# Editing a helical minibinder against a flavodoxin family protein

The target was a flavodoxin family protein: MINKKVLILFAHPSQHRSEVNAPLFKAANTVEGVTCVDLYAEYPHFNINIDREQQRLRDHDVVIFQFPLYWYSTPAILKEWQDLVLEYGFAYGSEGTELHGKTLLCVLSAGGKEEAYKAEGYNHFTIRELLAPIEQMSALTGMNYIAPLALFGSRTAQEENRIDQHVERYKTLLNALVSDTLDIEAAASLIKLNSALPQLIKEAS

The starting design was a minibinder of 73 residues: MFKSPEDERRYRALQELHSEVAREIRRATRITMFLEATGGPEEALERYRAERRAAREIYRSIWQMMEELERRR

This is the structural model for those sequences.
Amino acid sequence: MINKKVLILFAHPSQHRSEVNAPLFKAANTVEGVTCVDLYAEYPHFNINIDREQQRLRDHDVVIFQFPLYWYSTPAILKEWQDLVLEYGFAYGSEGTELHGKTLLCVLSAGGKEEAYKAEGYNHFTIRELLAPIEQMSALTGMNYIAPLALFGSRTAQEENRIDQHVERYKTLLNALVSDTLDIEAAASLIKLNSALPQLIKEAS
Amino acid sequence: MFKSPEDERRYRALQELHSEVAREIRRATRITMFLEATGGPEEALERYRAERRAAREIYRSIWQMMEELERRR
Repeated sequence: MINKKVLILFAHPSQHRSEVNAPLFKAANTVEGVTCVDLYAEYPHFNINIDREQQRLRDHDVVIFQFPLYWYSTPAILKEWQDLVLEYGFAYGSEGTELHGKTLLCVLSAGGKEEAYKAEGYNHFTIRELLAPIEQMSALTGMNYIAPLALFGSRTAQEENRIDQHVERYKTLLNALVSDTLDIEAAASLIKLNSALPQLIKEAS
Repeated sequence: MFKSPEDERRYRALQELHSEVAREIRRATRITMFLEATGGPEEALERYRAERRAAREIYRSIWQMMEELERRR
């Protein structure tokens, strides 16, 4: 059952106050083959342990950045993590091949409604276009980047009873990643996984 | 919680120094990325990569000192 190991880098400044991200993080902790790291809890002063983080990357096949979208980007600790951990000679450069072939994806919540994240919408860009810096970082480090799993309208998701469905989607995604049954090539071509996710799961023997 | 106020003060001082060294690592990284993007001289690139490595070793040493204090908690 466990064919791939999944590392989740959870970056929410206040985990216990997130109606969306906390349930996802708790659910992820129930999936065998998944390692969950709460970056703000582990490094409340941004004192990232570079050696530990690099070893976490070496030990896993899939990396997930899990975060709320803040000003169309990640929370600050994920930028600090990238700046310190993704070193020349480890993550990039002629001898920096430790991340080659791993899969990277984002699991995020956004305050705006889904229709805002289109060319004609309030924000003018799809969710995938807003994540382009992370997609380019994946390319530089030799990782296979796939479309994000996103929860839109996060401020109303609890009262609209959308959290449970989203949690189930996340567990479905994690199980497919761990069992290596997700169609990575198809997932890479999408704007977002969301409702497409069931069609991306290959039948395992 | 640390057992002595002195250990707590030492730990906090180490955290601050650790953050200062992290800024030096980021500075060296930005300079190397600029040199890579502009095709800068190989000698300059090697120099700033070496500066980053040196700062990285100091960063590691500070972490080890912080870990030692944590074992005394």

The site combined a target loop running from His45 to Asn49, a helical stretch bearing Ile50, Asp51 and Gln54, and a patch where Leu84 and Tyr88 lay among the acidic Glu80, Asp83 and Glu87. The binder's first helix met it with Gln15, His18, Ala22, Ile25 and Arg26, and its second with Arg49, Arg52, Arg56, Tyr59, Arg60 and Trp63.

All structures and binding outcomes here were computed, not measured. Each variant was built from and compared with the template, meaning the best design up to that point.

## The binder's arginines and position 59

Given R26H, E36D, R56Q and R60Q, the first variant was expected to fall far short of the template in binding. The binder's Arg26 had formed a salt bridge with the target's Glu80, Arg56 with its Asp51 and Glu87, and Arg60 with its Asp51. No reliable pose emerged after the edits. Removing so much positive charge opposite an acidic surface was a plausible cause, though no single edit could be blamed.

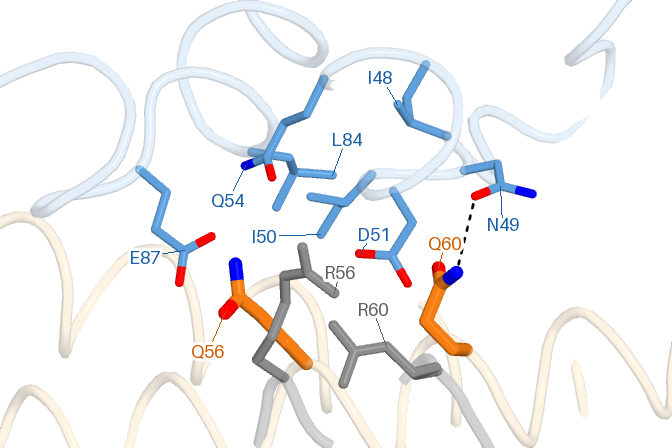
R56Q and R60Q near the target's Asp51, Gln54 and Glu87, with old side chains in gray, new ones in orange and target residues in blue. In every panel, a dashed line is a polar contact in that particular model; the text follows the consensus of the predictions, so the two can differ.

With Y59F alone, the binder was predicted to hold the target less tightly. Its Tyr59 had rested on the target's Ile48 and Ile50 and hydrogen bonded to the Ile48 backbone. Phenylalanine still lay against target residues 47 to 49, but it lacks the hydroxyl needed for that bond, which suggested that the ring supplied only part of tyrosine's value.

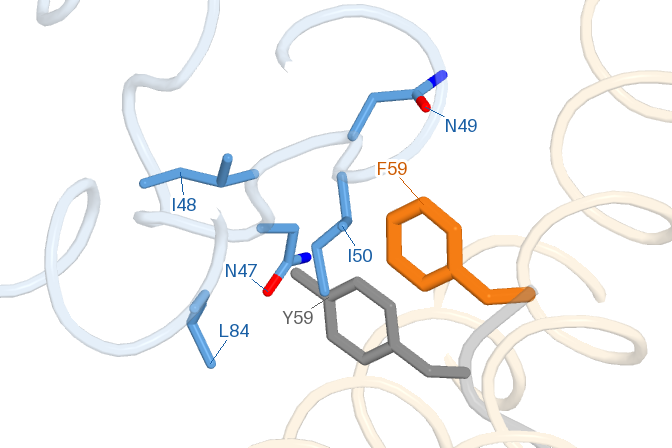
Y59F beside the target's Asn47, Ile48, Asn49 and Ile50.

When the binder underwent E36D together with Y59F, its complex was expected to form far less readily. This time Phe59 sat against the target's Ile50 and Leu84. The larger loss implied an added cost from E36D on the first helix, but the contacts did not explain it well: Glu36 had only grazed the target's Tyr88 and Tyr92, and Asp36 made no lasting contact.

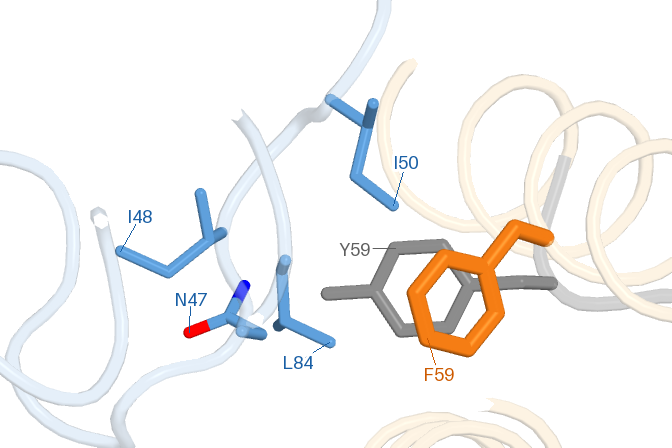
Y59F with the target's Ile48, Ile50 and Leu84.

Carrying Q15N, R26Y, R49F and Y59V, the binder was modelled as engaging the target much less readily, and it could not be placed with confidence. The replaced residues had touched the target's His45, Glu80, Tyr88 and Ile48, respectively. Losing a salt bridge and hydrogen bonds across the site probably left too little to orient the helices. The starting design remained the template.

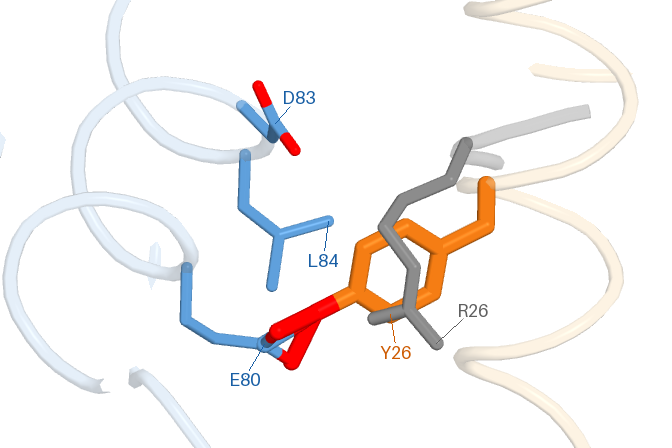
R26Y opposite the target's Glu80, Asp83 and Leu84.

## Along the first helix

The variant with S19L and E67D was predicted to gain affinity, and it became the template. The binder's Ser19 had made no consistent contact, whereas Leu19 nestled against the target's Phe46 and Asn47. The backbone of binder Gln15 also gained a hydrogen bond to that asparagine. Position 67 stayed out of the interface before and after, so leucine covering an aromatic patch was the likelier explanation, although neither edit was tested alone.

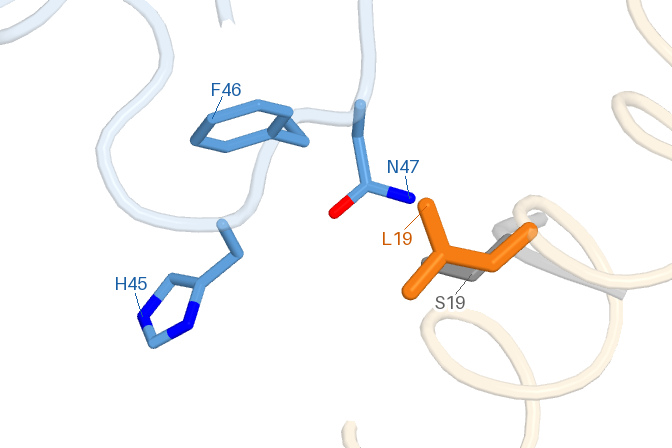
S19L next to the target's His45, Phe46 and Asn47.

Given H18N, L19S, A44V and E70R, the next variant was expected to bind less well than this new template. The binder's His18 had hydrogen bonded to the target's Asn47, which Asn18 hardly reached. Ser19 bonded to that asparagine but gave up leucine's packing on the target's Phe46. On the second helix, Val44 made no stable contact, and Arg70 brought a like charge near the target's Arg52. Both lost packing and repulsion may have contributed.

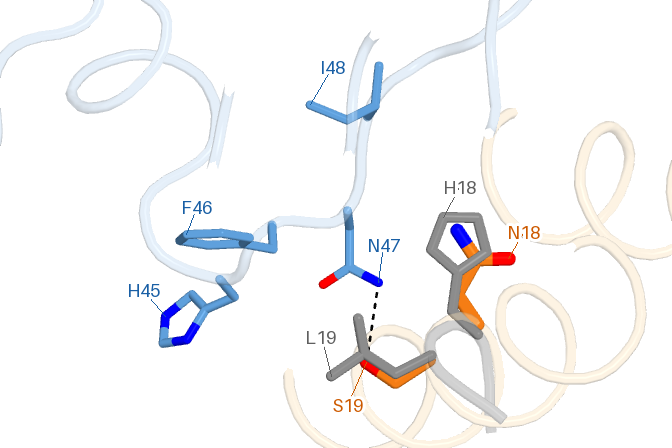
L19S and H18N along the target loop from His45 to Ile48.

With A22E, R26Q, E36R and R49E, the binder appeared in the prediction to bind far less tightly. Glu22 kept alanine's contact with the target's Leu84 but put a negative charge close to its Glu80. Gln26 offered a hydrogen bond to Glu80 where arginine had formed salt bridges with the target's Glu80 and Asp83. Glu49 nearly lost hold of the target's Tyr88, though Arg36 now leaned on it. Making the binder more negative beside an acidic patch was a likely cost.

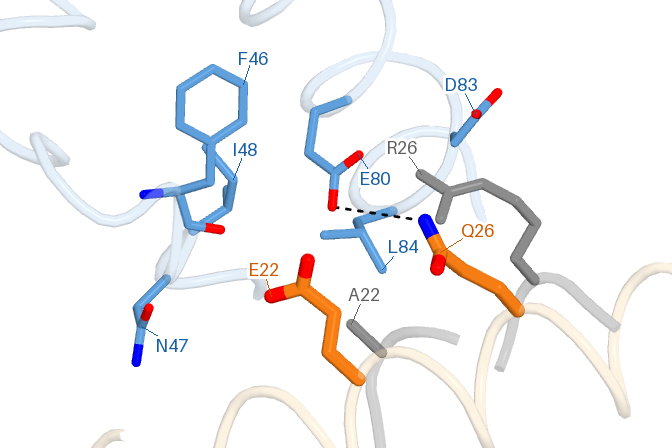
A22E and R26Q facing the target's Glu80, Asp83 and Leu84.

## Around the target's Leu84

Once the binder underwent R56Y, its complex was predicted to form more readily, and the edit was carried forward. Arg56, on the second helix, had lain against the target's Ile50 and Glu87 and paired with the charges of Asp51 and Glu87. Tyrosine kept the packing, extended it to the target's Leu84 and hydrogen bonded to that residue's backbone. A ring with a polar tip apparently suited this partly hydrophobic spot well enough to outweigh the lost salt bridges, along with binder Arg49's lost grip on the target's Tyr88.

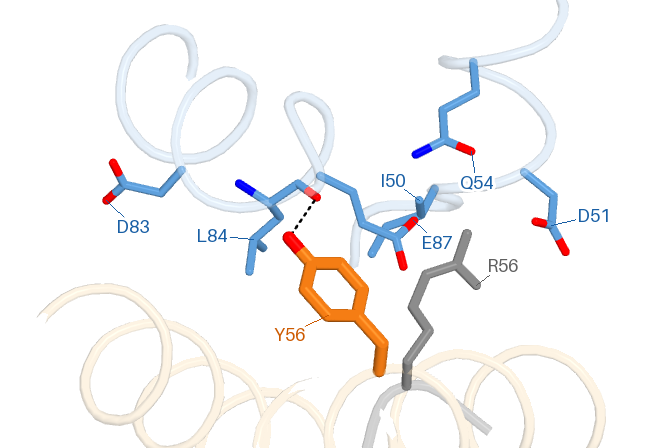
R56Y among the target's Ile50, Asp51, Leu84 and Glu87.

Bearing A22I, R49M, R52Y and Y59S, the binder was computed to bind far less readily. Ile22 reached the target's Asn47 as well as its Leu84, while Met49 and Tyr52 both met its Tyr88. Ser59, however, lost the bond to the target's Ile48 backbone and only brushed its Ile50, and binder Gln15 let go of the loop. The added packing seemingly could not make up for those losses.

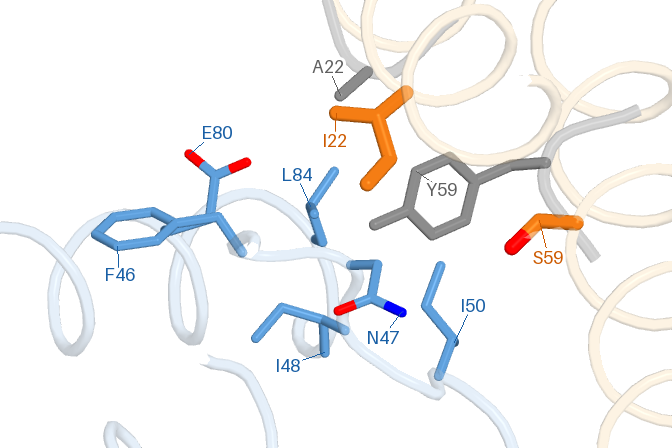
A22I and Y59S with the target's Asn47, Ile48, Ile50 and Leu84.

The variant combining A22G, R26N, M33Y and Y56I was predicted to lose much of its affinity and yielded no dependable pose. In the template, Ala22 and Tyr56 had both touched the target's Leu84, Arg26 had paired with its Glu80 and Asp83, and Met33 had rested on its Tyr92. Glycine tends to loosen helices, asparagine has no charge and isoleucine has no hydroxyl, so several causes were plausible.

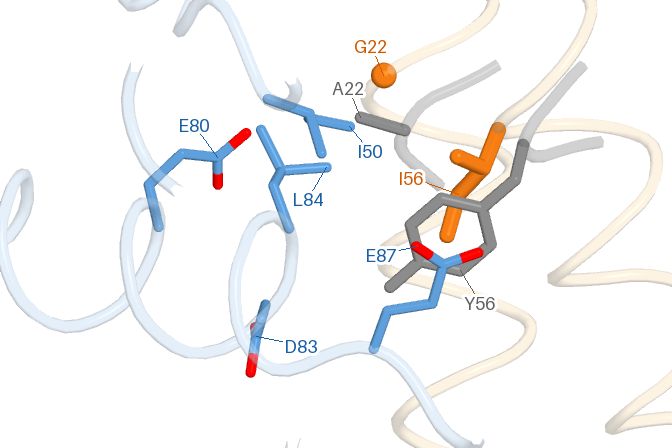
Y56I and A22G around the target's Ile50, Leu84 and Glu87.

## The Asn47 loop and its neighbours

Given only H18Q, the variant was expected to trail the template in binding. The binder's His18 had both pressed against the target's Asn47 and hydrogen bonded to it, whereas glutamine scarcely touched it. Binder residues Gln15 and Met66 also lost interactions with that asparagine. Glutamine can form hydrogen bonds too, so the shape of histidine's compact ring probably mattered, consistent with the weak contact made earlier by Asn18.

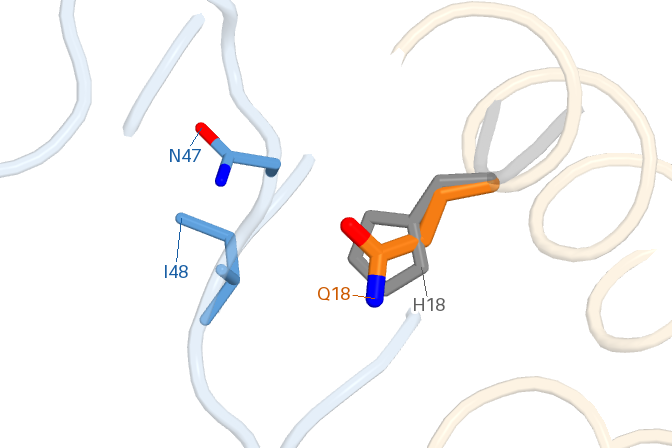
H18Q beside the target's Asn47 and Ile48.

With E36R, R52F, Y56F and R60I, predicted binding was much looser, and the pose was uncertain. The binder's Arg60 had formed salt bridges with the target's Asp51 and Glu87 and a hydrogen bond with its Gln54, none of which isoleucine can make. Phe56 likewise lacked the hydroxyl for the target's Leu84 backbone. These were plausible losses, but they could not be separated from the edits at 36 and 52, near the target's Tyr88.

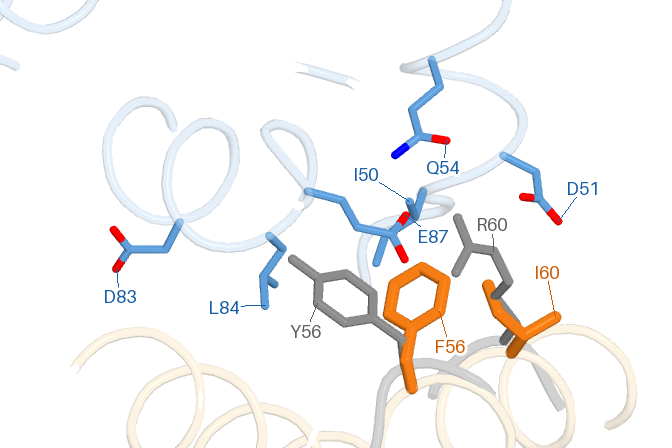
Y56F and R60I laid onto the earlier design's pose, near the target's Asp51, Gln54, Leu84 and Glu87.

When the binder took on Q15N, L19F, E36W and W63Y, the complex was expected to form much less readily. The pose shifted, leaving Asn15 and Phe19 only skimming the target loop that Gln15 and Leu19 had held, and binder His18 lost its bond to the target's Asn47. Trp36 found the target's Tyr92 and Gly93, and Tyr63 touched its Asn47 as well as Asn49. New contacts at one end may have come at the expense of the fit at the other.

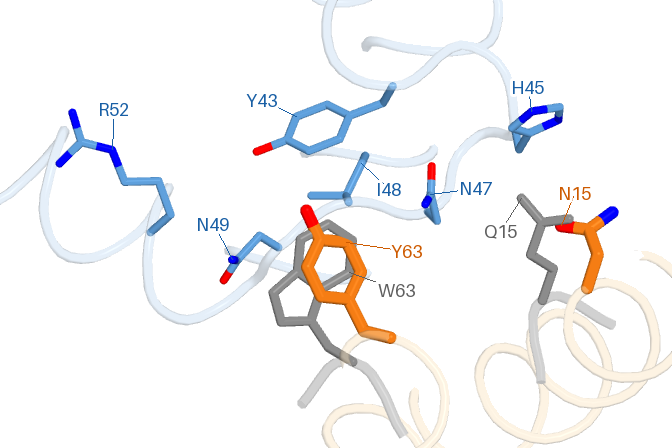
W63Y and Q15N around the target's His45, Asn47 and Asn49.

## The face of the second helix

Carrying Y59A and R60E, the binder was predicted to engage the target far less readily, with no trustworthy pose. Alanine removed the ring that had covered the target's Ile50 and Leu84, together with the bond to its Ile48 backbone. Glutamate reversed the charge facing the target's Asp51 and Glu87. Either edit could have been costly.

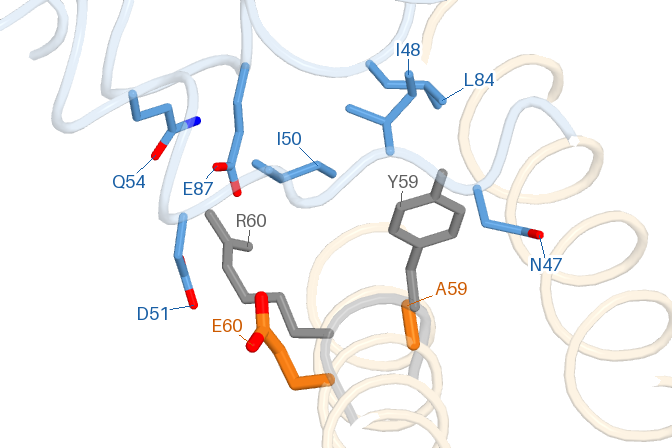
R60E and Y59A laid onto the earlier design's pose, with the target's Ile48, Ile50, Asp51 and Glu87.

The variant with A22T, I25R, Y56W and Y59W was computed to suffer a large drop in affinity, and its placement was again unresolved. All the replaced binder residues had touched the target's Leu84. Arginine brought charge to that hydrophobic contact, while the tryptophans were bulkier than the tyrosines and lacked their hydroxyls. Crowding and lost backbone bonds were reasonable guesses at the cause.

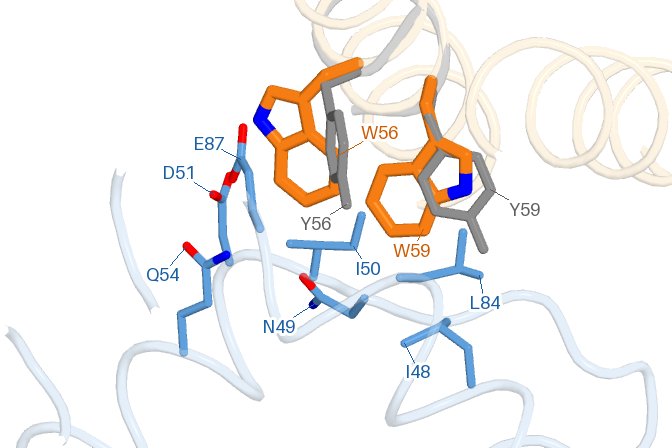
Y56W and Y59W laid onto the earlier design's pose, by the target's Ile48, Ile50 and Leu84.

Given A28L, R52Y, W63Q and M66L, the variant was expected to surpass the template in binding, and it took the template's place. The binder's Arg52 had simply leaned on the target's Tyr88. Tyr52 lay against both Glu87 and Tyr88 of the target and hydrogen bonded to the latter's backbone, while binder Arg49 regained its hold on Tyr88. Gln63 kept tryptophan's contact with the target's Asn49, Leu66 gave up methionine's contact with its Asn47, and position 28 stayed off the interface.

Tyr52 offered the most visible explanation, but it was not isolated. The same edit had appeared alongside Y59S in a variant predicted to be far weaker, so any benefit depended on the rest of the design.

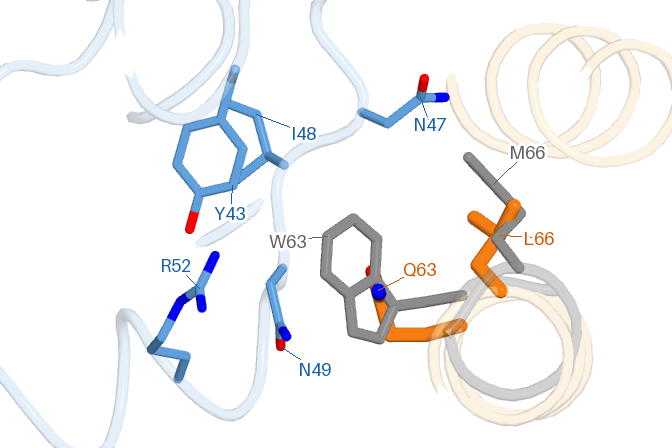
W63Q and M66L near the target's Tyr43, Asn47 and Asn49.

With R60E alone, the binder was predicted to bind far less tightly, and no convincing pose remained. Arg60 had paired with the target's Asp51 and Glu87 and bonded to its Gln54, so glutamate presumably turned attraction into repulsion. This charge reversal was enough by itself for a large predicted loss, and it was not kept.

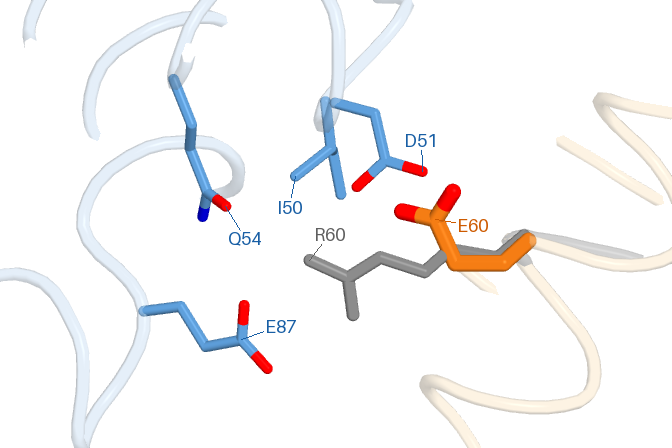
R60E laid onto the earlier design's pose, opposite the target's Asp51, Gln54 and Glu87.

## The whole interface

The best design carried S19L, A28L, R52Y, R56Y, W63Q, M66L and E67D. It was predicted to bind far better than the starting design, with a confidently modelled interface.

Its sequence was: MFKSPEDERRYRALQELHLEVAREIRRLTRITMFLEATGGPEEALERYRAEYRAAYEIYRSIQQMLDELERRR

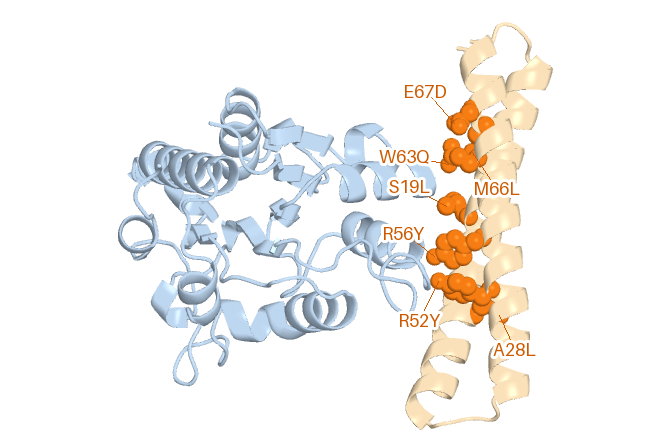
The final complex, with the target in pale blue, the binder in pale orange and side chains that differ from the start as orange spheres.

On the binder's second helix, the predictions favored tyrosines that combined packing with a hydrogen bond to the target's backbone: Tyr59 to Ile48, Tyr56 to Leu84 and, less certainly, Tyr52 to Tyr88. Around them they favored arginine at binder position 60, facing the target's Asp51 and Glu87. Evidence from combined edits also supported arginine at 26, facing its Glu80 and Asp83, and at 49, beside its Tyr88.

On the first helix, they favored histidine at 18 for the target's Asn47 and probably leucine at 19 for its Phe46. The best design also retained Gln15 against that loop and the nonpolar Ala22 and Ile25 against the target's Leu84.

The predictions argued against acidic side chains opposite the target's acids, most clearly at binder position 60, and against removing either the hydroxyl or the ring of Tyr59. Extra bulk or new contacts at the edge did not rescue variants that gave up these central interactions.